# Nanobody variants against a Pontibacter DUF4296 protein

The target is a DUF4296 domain-containing protein from Pontibacter.

Target sequence: MIPQPKMVRILADIHTVEALIEQHVSYPDTALMVFNKEQADILEKHGVKQEEFKATYDYYLNHIAEMDKLYEIVVDTLSVRESKEQAAQGIQPQEQDPAPAGPVPPTVN

Starting nanobody, numbered sequentially along the chain: QLQLVESGGGLVQAGGSMRLSCAASRNLYFDIVGWHRQAPGKQRELVALIFGDSIGYADSVKGRFTISRDNTKNTVYLQMNSLKVEDTAVYYCAAIDFKSLRSYWGQGTQVTVSS

Folding the sequences together gives this model.
């Protein structure tokens, strides 16, 4: 079992990579190949074997209340990362959505 | 922080050729690098990508466009042959840096194909 704090960091990294690939790679076979490679690199970076990650993920799939709590933290982590990236690029953070329920429509120019 | 600068765009006659360049502030071998294009009123689309030794193309440009990378110049190229009016668009170079988990975009270069 991967400890929850490390599992959060791994999942946040995986979802960030997934989002980048979705934005830049519209070819499904290429996107899958890149994702599989980068997921392996993420696990190696955190010192976690594929089998250990799978076992931990399967645990959460069978314990939905714990999965919900885990993903609350993952979502918060991703939101903090996005805010830091926007600040670093000089983009002002949006002051809306203290508790977003779903996707915010893009601002029309 | 990665900077990308496109160049090589302009006006060309249908059937002609043009080469776009994407000069980077560092080596791009370990990054996904793609050429995207956006025609007026249309969604941005991936035209070609290069990632290490792997290359991919949109069906609409296969056989006409070639992506390549020169690691000694930190530059990615898009060679465009047999150009058509529908290739008219702003072309953007973009890269994913997986170490920083960020993506970077160039400013774009206009390609106009006249009949």
């Amino acid at each position: 079992m991967i400890p929850q704090p490390k599992m959060v960091r791994i999942l946040a990294d995986i979802h960030t990579v997934e989002a980048l690939i979705e934005q830049h790679v519209s070819y499904p076979d290429t996107a899958l190949m890149v994702f599989n490679k980068e997921q392996a690199d993420i696990l190696e970076k955190h010192g976690v074997k594929q089998e250990e990650f799978k076992a931990t993920y399967d645990y959460y799939l069978n314990h939905i209340a714990e999965m919900d709590k885990l993903y609350e933290i993952v979502v918060d982590t991703l939101s903090v990362r996005e805010s830091k990236e926007q600040a670093a690029q000089g983009i002002q953070p949006q002051e809306q959505d203290p508790a977003p329920a779903g996707p915010v429509p893009p601002t029309v120019n | 922080q990665l900077q990308l600068v496109e160049s090589g765009g302009g006006l060309v006659q249908a059937g002609g050729s043009m080469r776009l360049s994407c000069a980077a502030s560092r080596n791009l071998y370990f990054d996904i690098v793609g050429w995207h294009r956006q025609a007026p009123g249309k969604q941005r689309e991936l035209v070609a990508l290069i990632f290490g030794d792997s290359i991919g193309y949109a069906d609409s440009v296969k056989g006409r466009f070639t992506i390549s990378r020169d690691n000694t110049k930190n530059t990615v190229y898009l060679q465009m042959n047999s150009l058509k009016v529908e290739d008219t668009a702003v072309y953007y170079c973009a890269a994913i840096d997986f170490k920083s988990l960020r993506s970077y975009w160039g400013q774009g270069t206009q390609v106009t194909v006249s009949s």

All structures and binding outcomes here are computational predictions, and none has been measured.

## Round 1: position 51

With tyrosine in place of Phe51, the nanobody scores above the starting design and becomes the parent sequence. In CDR2, phenylalanine rests against target Val34 and Lys37. Tyrosine keeps both contacts, reaches Met33 on the same helix and hydrogen-bonds to target Glu38. Its hydroxyl probably helps by adding a polar partner without sacrificing the ring's packing.

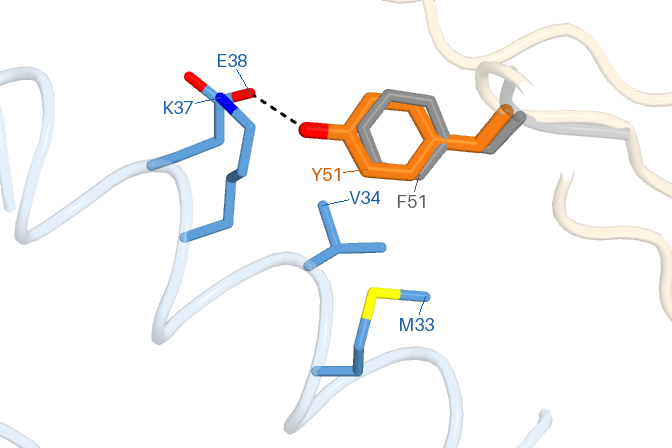
Tyrosine in place of Phe51, with the old side chain gray, the new one orange, and target Met33, Val34, Lys37 and Glu38 blue. In every panel, a dashed line is a polar contact in that particular model; the text follows the consensus of the predictions, so the two can differ.

## Round 2: positions 101 and 102

Histidine in place of Leu101 and proline in place of Arg102 together score far below the parent sequence. In the parent's CDR3, Leu101 lies against target Asp13 and Thr16, while Arg102 grazes target Leu20, Glu85 and Gln89. The variant cannot be placed reliably. Lost leucine packing or a loop constrained by proline could be responsible.

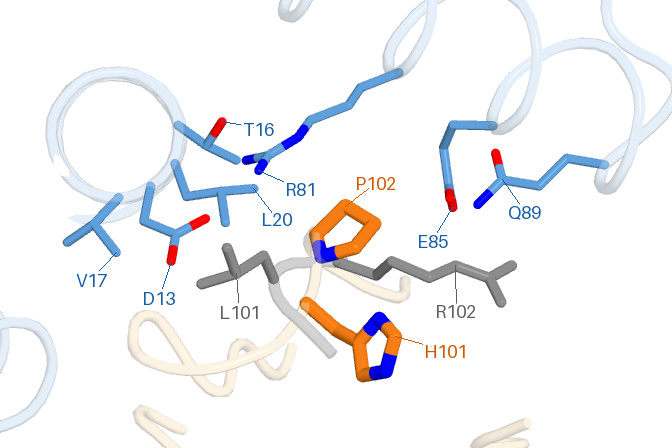
Histidine 101 and proline 102 overlaid on the parent's pose, near target Asp13, Thr16, Leu20 and Glu85.

## Round 3: position 51

Methionine in place of Tyr51 scores far below the parent sequence. No dependable binding pose emerges. Methionine is hydrophobic but flexible, and probably replaces neither the flat ring against target Met33, Val34 and Lys37 nor the hydroxyl that bonds to Glu38.

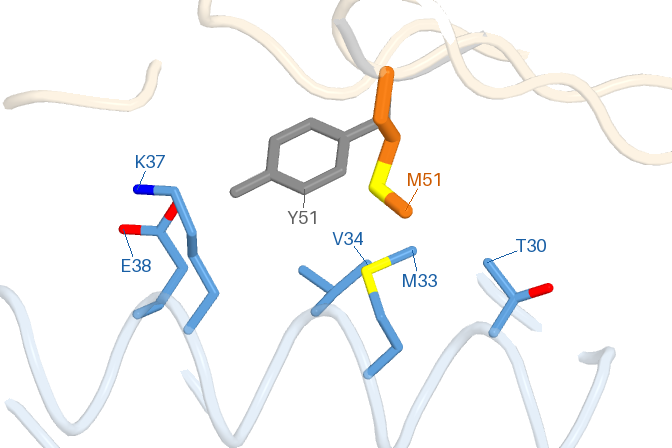
Methionine in place of Tyr51, overlaid on the parent's pose beside target Met33, Val34, Lys37 and Glu38.

## Round 4: positions 57 and 103

A variant with leucine in place of Tyr57 and tyrosine in place of Ser103 scores far below the parent sequence. Either residue at CDR2 position 57 only brushes target Tyr27. In CDR3, Tyr103 still contacts target His24 and gains a backbone hydrogen bond to target Gln89, but serine's hydrogen bond to His24 disappears. The binder's His36 and Trp105 also lose their packing against that histidine. This suggests crowding by the larger ring, though the two swaps are not tested separately.

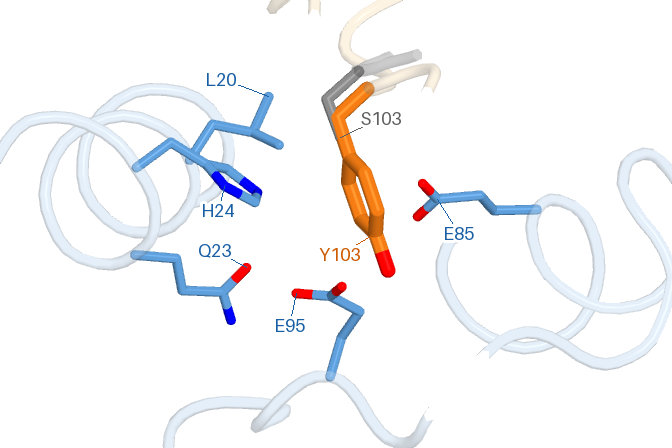
Tyrosine in place of Ser103, with target Leu20, Gln23, His24 and Glu85.

## Round 5: positions 94 and 102

Threonine in place of Ala94, paired with valine in place of Arg102, scores below the parent sequence. Both CDR3 positions make only marginal contact before and after, 94 with target His24 and 102 around target Leu20 and Glu85. Binder Leu49 even gains packing against target Val25, so the contacts do not readily explain the decline.

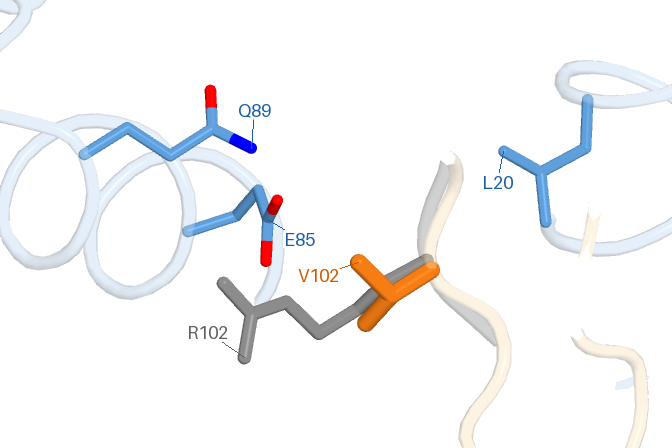
Valine in place of Arg102, with target Leu20, Glu85 and Gln89.

## Round 6: positions 32 and 51

With asparagine in place of Ile32 and arginine in place of Tyr51, the design scores far below the parent sequence. Originally, both CDR1 Ile32 and CDR2 Tyr51 cover target Val34. The variant docks differently, with Asn32 against target Tyr71 and Arg51 in a salt bridge with target Glu18. Two strongly polar side chains probably suit the original hydrophobic patch poorly.

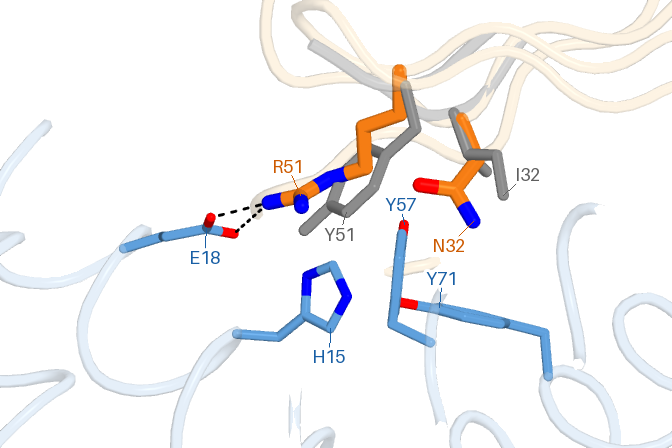
Asparagine 32 and arginine 51 with target His15, Glu18, Tyr57 and Tyr71, the parent overlaid on the new pose.

## Round 7: position 103

Glycine in place of Ser103 scores about level with the parent sequence, which is retained. Serine's hydrogen bond and packing with target His24 give way to glancing contacts with target Leu20, His24, Glu85 and Gln89. The pose shifts, and binder Ile96 picks up target Ile21. The hydrogen bond may be dispensable, or the new packing may offset its loss.

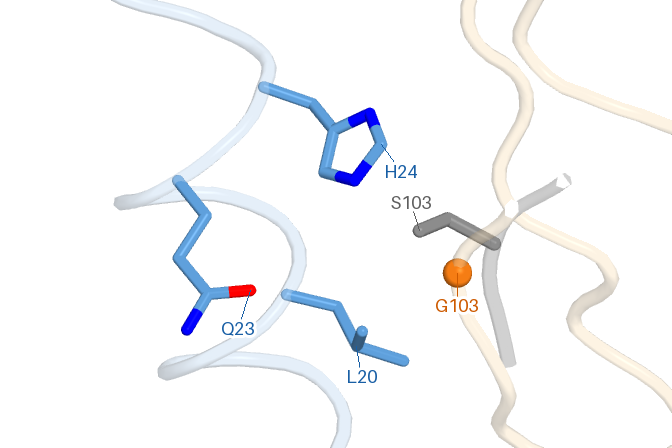
Glycine in place of Ser103, with target Leu20, Gln23 and His24.

## Round 8: position 49

Lysine in place of Leu49 puts the score far below that of the parent sequence. This CDR2 leucine sits against target Tyr27 and Thr30, and the variant has no reliable pose. A likely cause is the cost of burying a charge where a branched hydrocarbon fits.

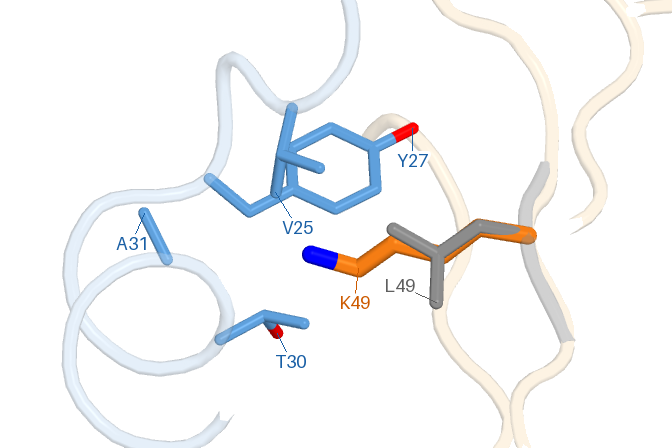
Lysine in place of Leu49, overlaid on the parent's pose near target Val25, Tyr27, Thr30 and Ala31.

## Round 9: position 103

The design with leucine in place of Ser103 scores far below the parent sequence. Serine fits closely against target His24, whereas leucine leaves the docking uncertain. Since glycine is tolerated, added bulk is a likelier cause than the missing hydroxyl.

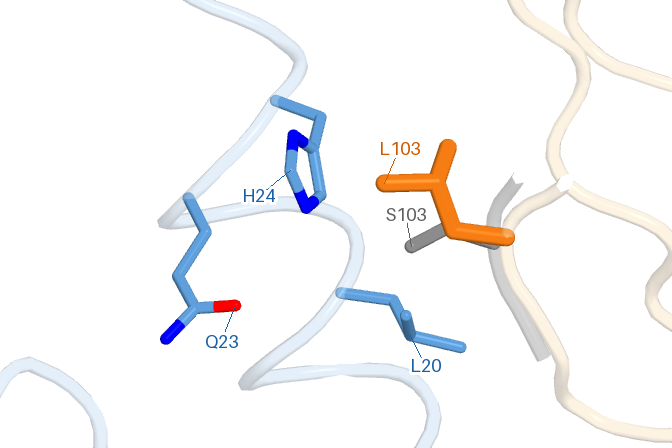
Leucine in place of Ser103, with target Leu20, Gln23 and His24.

## Round 10: position 51

Tryptophan in place of Tyr51 scores far below the parent sequence. The prediction settles on no trustworthy pose, so aromatic character alone seems insufficient. The fused rings may be too broad for the space along target Met33, Val34 and Lys37, and they lack tyrosine's hydroxyl for Glu38.

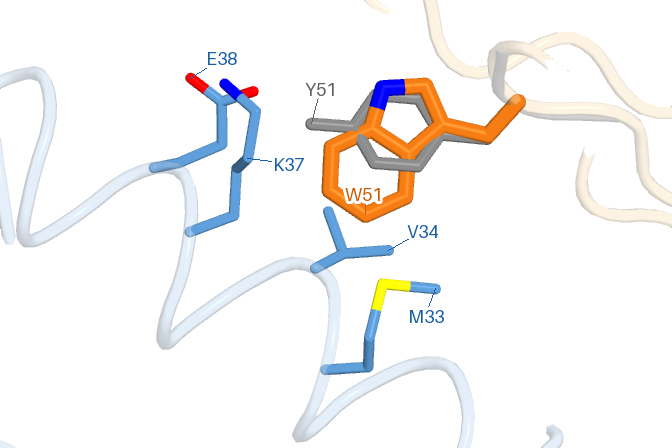
Tryptophan in place of Tyr51, overlaid on the parent's pose beside target Met33, Val34, Lys37 and Glu38.

## Round 11: position 98

With arginine in place of Phe98, the score falls far below that of the parent sequence. This CDR3 ring spans target Val17, Ile21, Val34 and Glu38, a mostly hydrophobic helical surface. Arginine could in principle pair with the glutamate, but no convincing complex is predicted. Its charged tip is probably a poor match for the three nonpolar side chains.

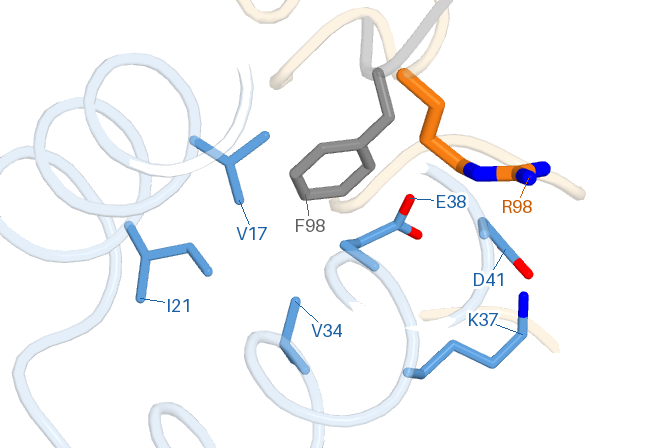
Arginine in place of Phe98, overlaid on the parent's pose near target Val17, Ile21, Val34 and Glu38.

## Round 12: positions 94 and 103

Asparagine in place of Ala94 and valine in place of Ser103 jointly score far below the parent sequence. Both original residues are near target His24, alanine just reaching it and serine hydrogen-bonding to it. The variant's placement is unresolved. Crowding around the histidine is plausible, but either swap could contribute.

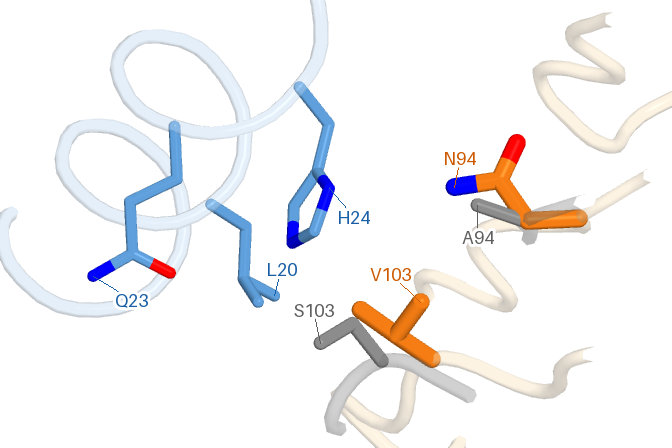
Asparagine 94 and valine 103, with target Leu20, Gln23 and His24.

## Round 13: position 96

Phenylalanine in place of Ile96 scores below the parent sequence. In CDR3, isoleucine nestles against target Leu20 and His24. The variant adopts another pose, in which phenylalanine meets target Val75 and Ala99, suggesting that the ring fits poorly in the original space.

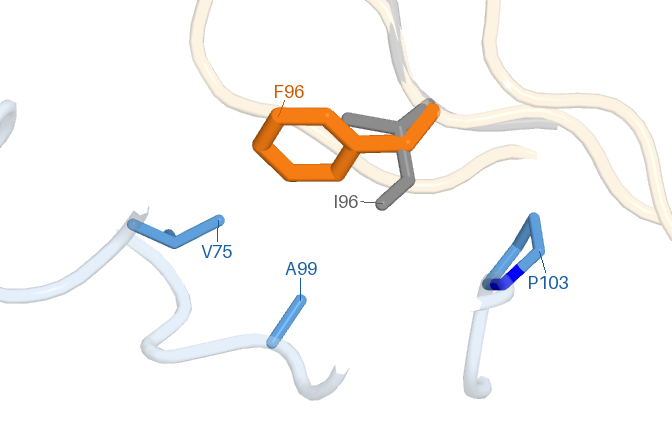
Phenylalanine in place of Ile96 with target Val75, Ala99 and Pro103, the parent overlaid on the new pose.

## Round 14: position 98

Carrying isoleucine in place of Phe98, the nanobody scores far below the parent sequence. No pose can be assigned with confidence. Isoleucine remains hydrophobic, but probably lacks the reach and flat face needed to bridge from target Val17 and Ile21 to Val34 and Glu38.

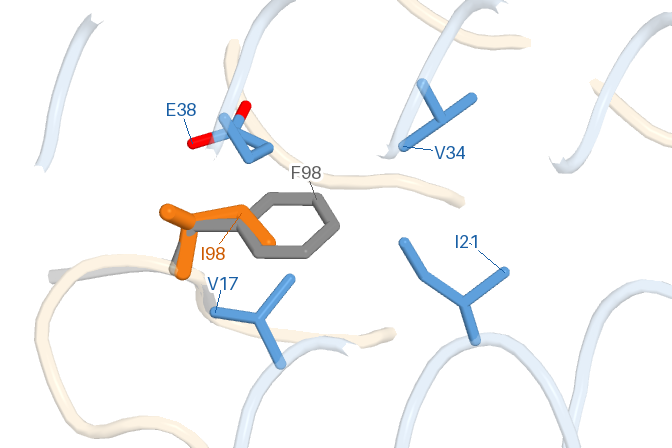
Isoleucine in place of Phe98, overlaid on the parent's pose near target Val17, Ile21, Val34 and Glu38.

## Round 15: positions 32 and 58

Leucine in place of Ile32 and valine in place of Ala58 together score above the parent sequence, and both swaps carry forward. Leu32 keeps isoleucine's contact with target Val34 and adds target Val25, which binder Leu49 now also meets. In CDR2, Val58 retains the backbone hydrogen bond to target Tyr27 but loses alanine's packing there. Fuller coverage of Val25 may explain the gain, though this round alone cannot separate the swaps.

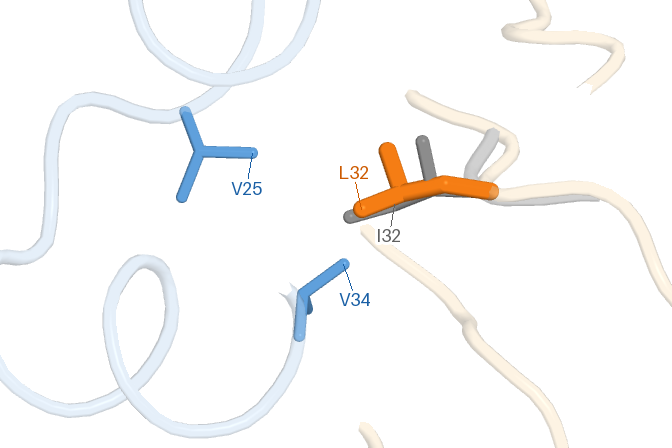
Leucine in place of Ile32, with target Val25 and Val34.

## Round 16: position 58

Alanine in place of Val58 scores above the new parent sequence and is kept. The backbone hydrogen bond to target Tyr27 persists, and binder Arg102 loses packing against target Glu85, so the contacts offer no clear explanation. With alanine restored, Leu32 is the only difference from the round 1 design, which points to it as the useful swap in round 15.

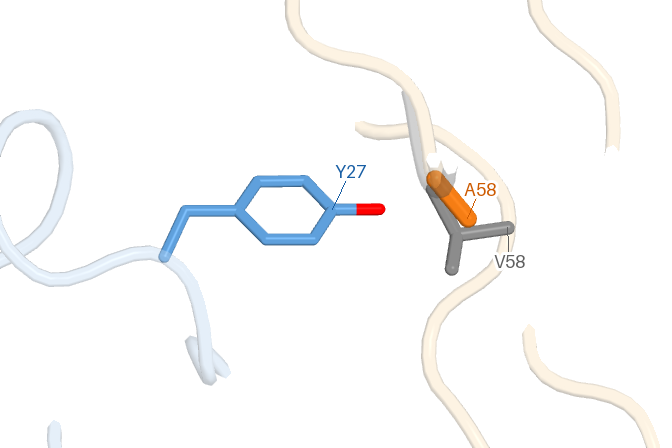
Alanine in place of Val58, with target Tyr27.

## Final design and what the target favors

The best design comes from round 16 and scores far above the start, with a confidently predicted interface. It carries leucine in place of Ile32 and tyrosine in place of Phe51.

Final sequence: QLQLVESGGGLVQAGGSMRLSCAASRNLYFDLVGWHRQAPGKQRELVALIYGDSIGYADSVKGRFTISRDNTKNTVYLQMNSLKVEDTAVYYCAAIDFKSLRSYWGQGTQVTVSS

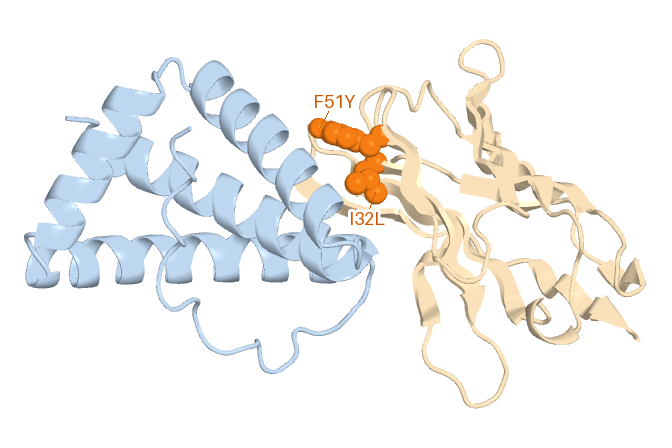
The final complex, with the target pale blue, the binder pale orange, and binder Leu32 and Tyr51 as orange spheres.

The predictions favor single aromatic rings over the target's helices: Phe98 across target Val17, Ile21 and Val34, and Tyr51 along target Met33, Val34 and Lys37, with a hydrogen bond to Glu38. At the target loop holding Val25 and Tyr27, they favor leucines at binder positions 32 and 49 and a small Ala58, which joins binder Leu46 and Val47 in backbone hydrogen bonds to Tyr27.

Target His24 is surrounded by binder His36, Ile96, Ser103 and Trp105, and position 103 does best as serine or glycine. Binder Leu101 and Arg102, the latter salt-bridged to target Glu85 in the final model, seem worth keeping, though they are changed only in paired swaps. The predictions argue against charge at binder positions 49, 51 and 98, against giving up the ring at 51 or 98, and against side chains bulkier than Tyr51, Ile96 or Ser103.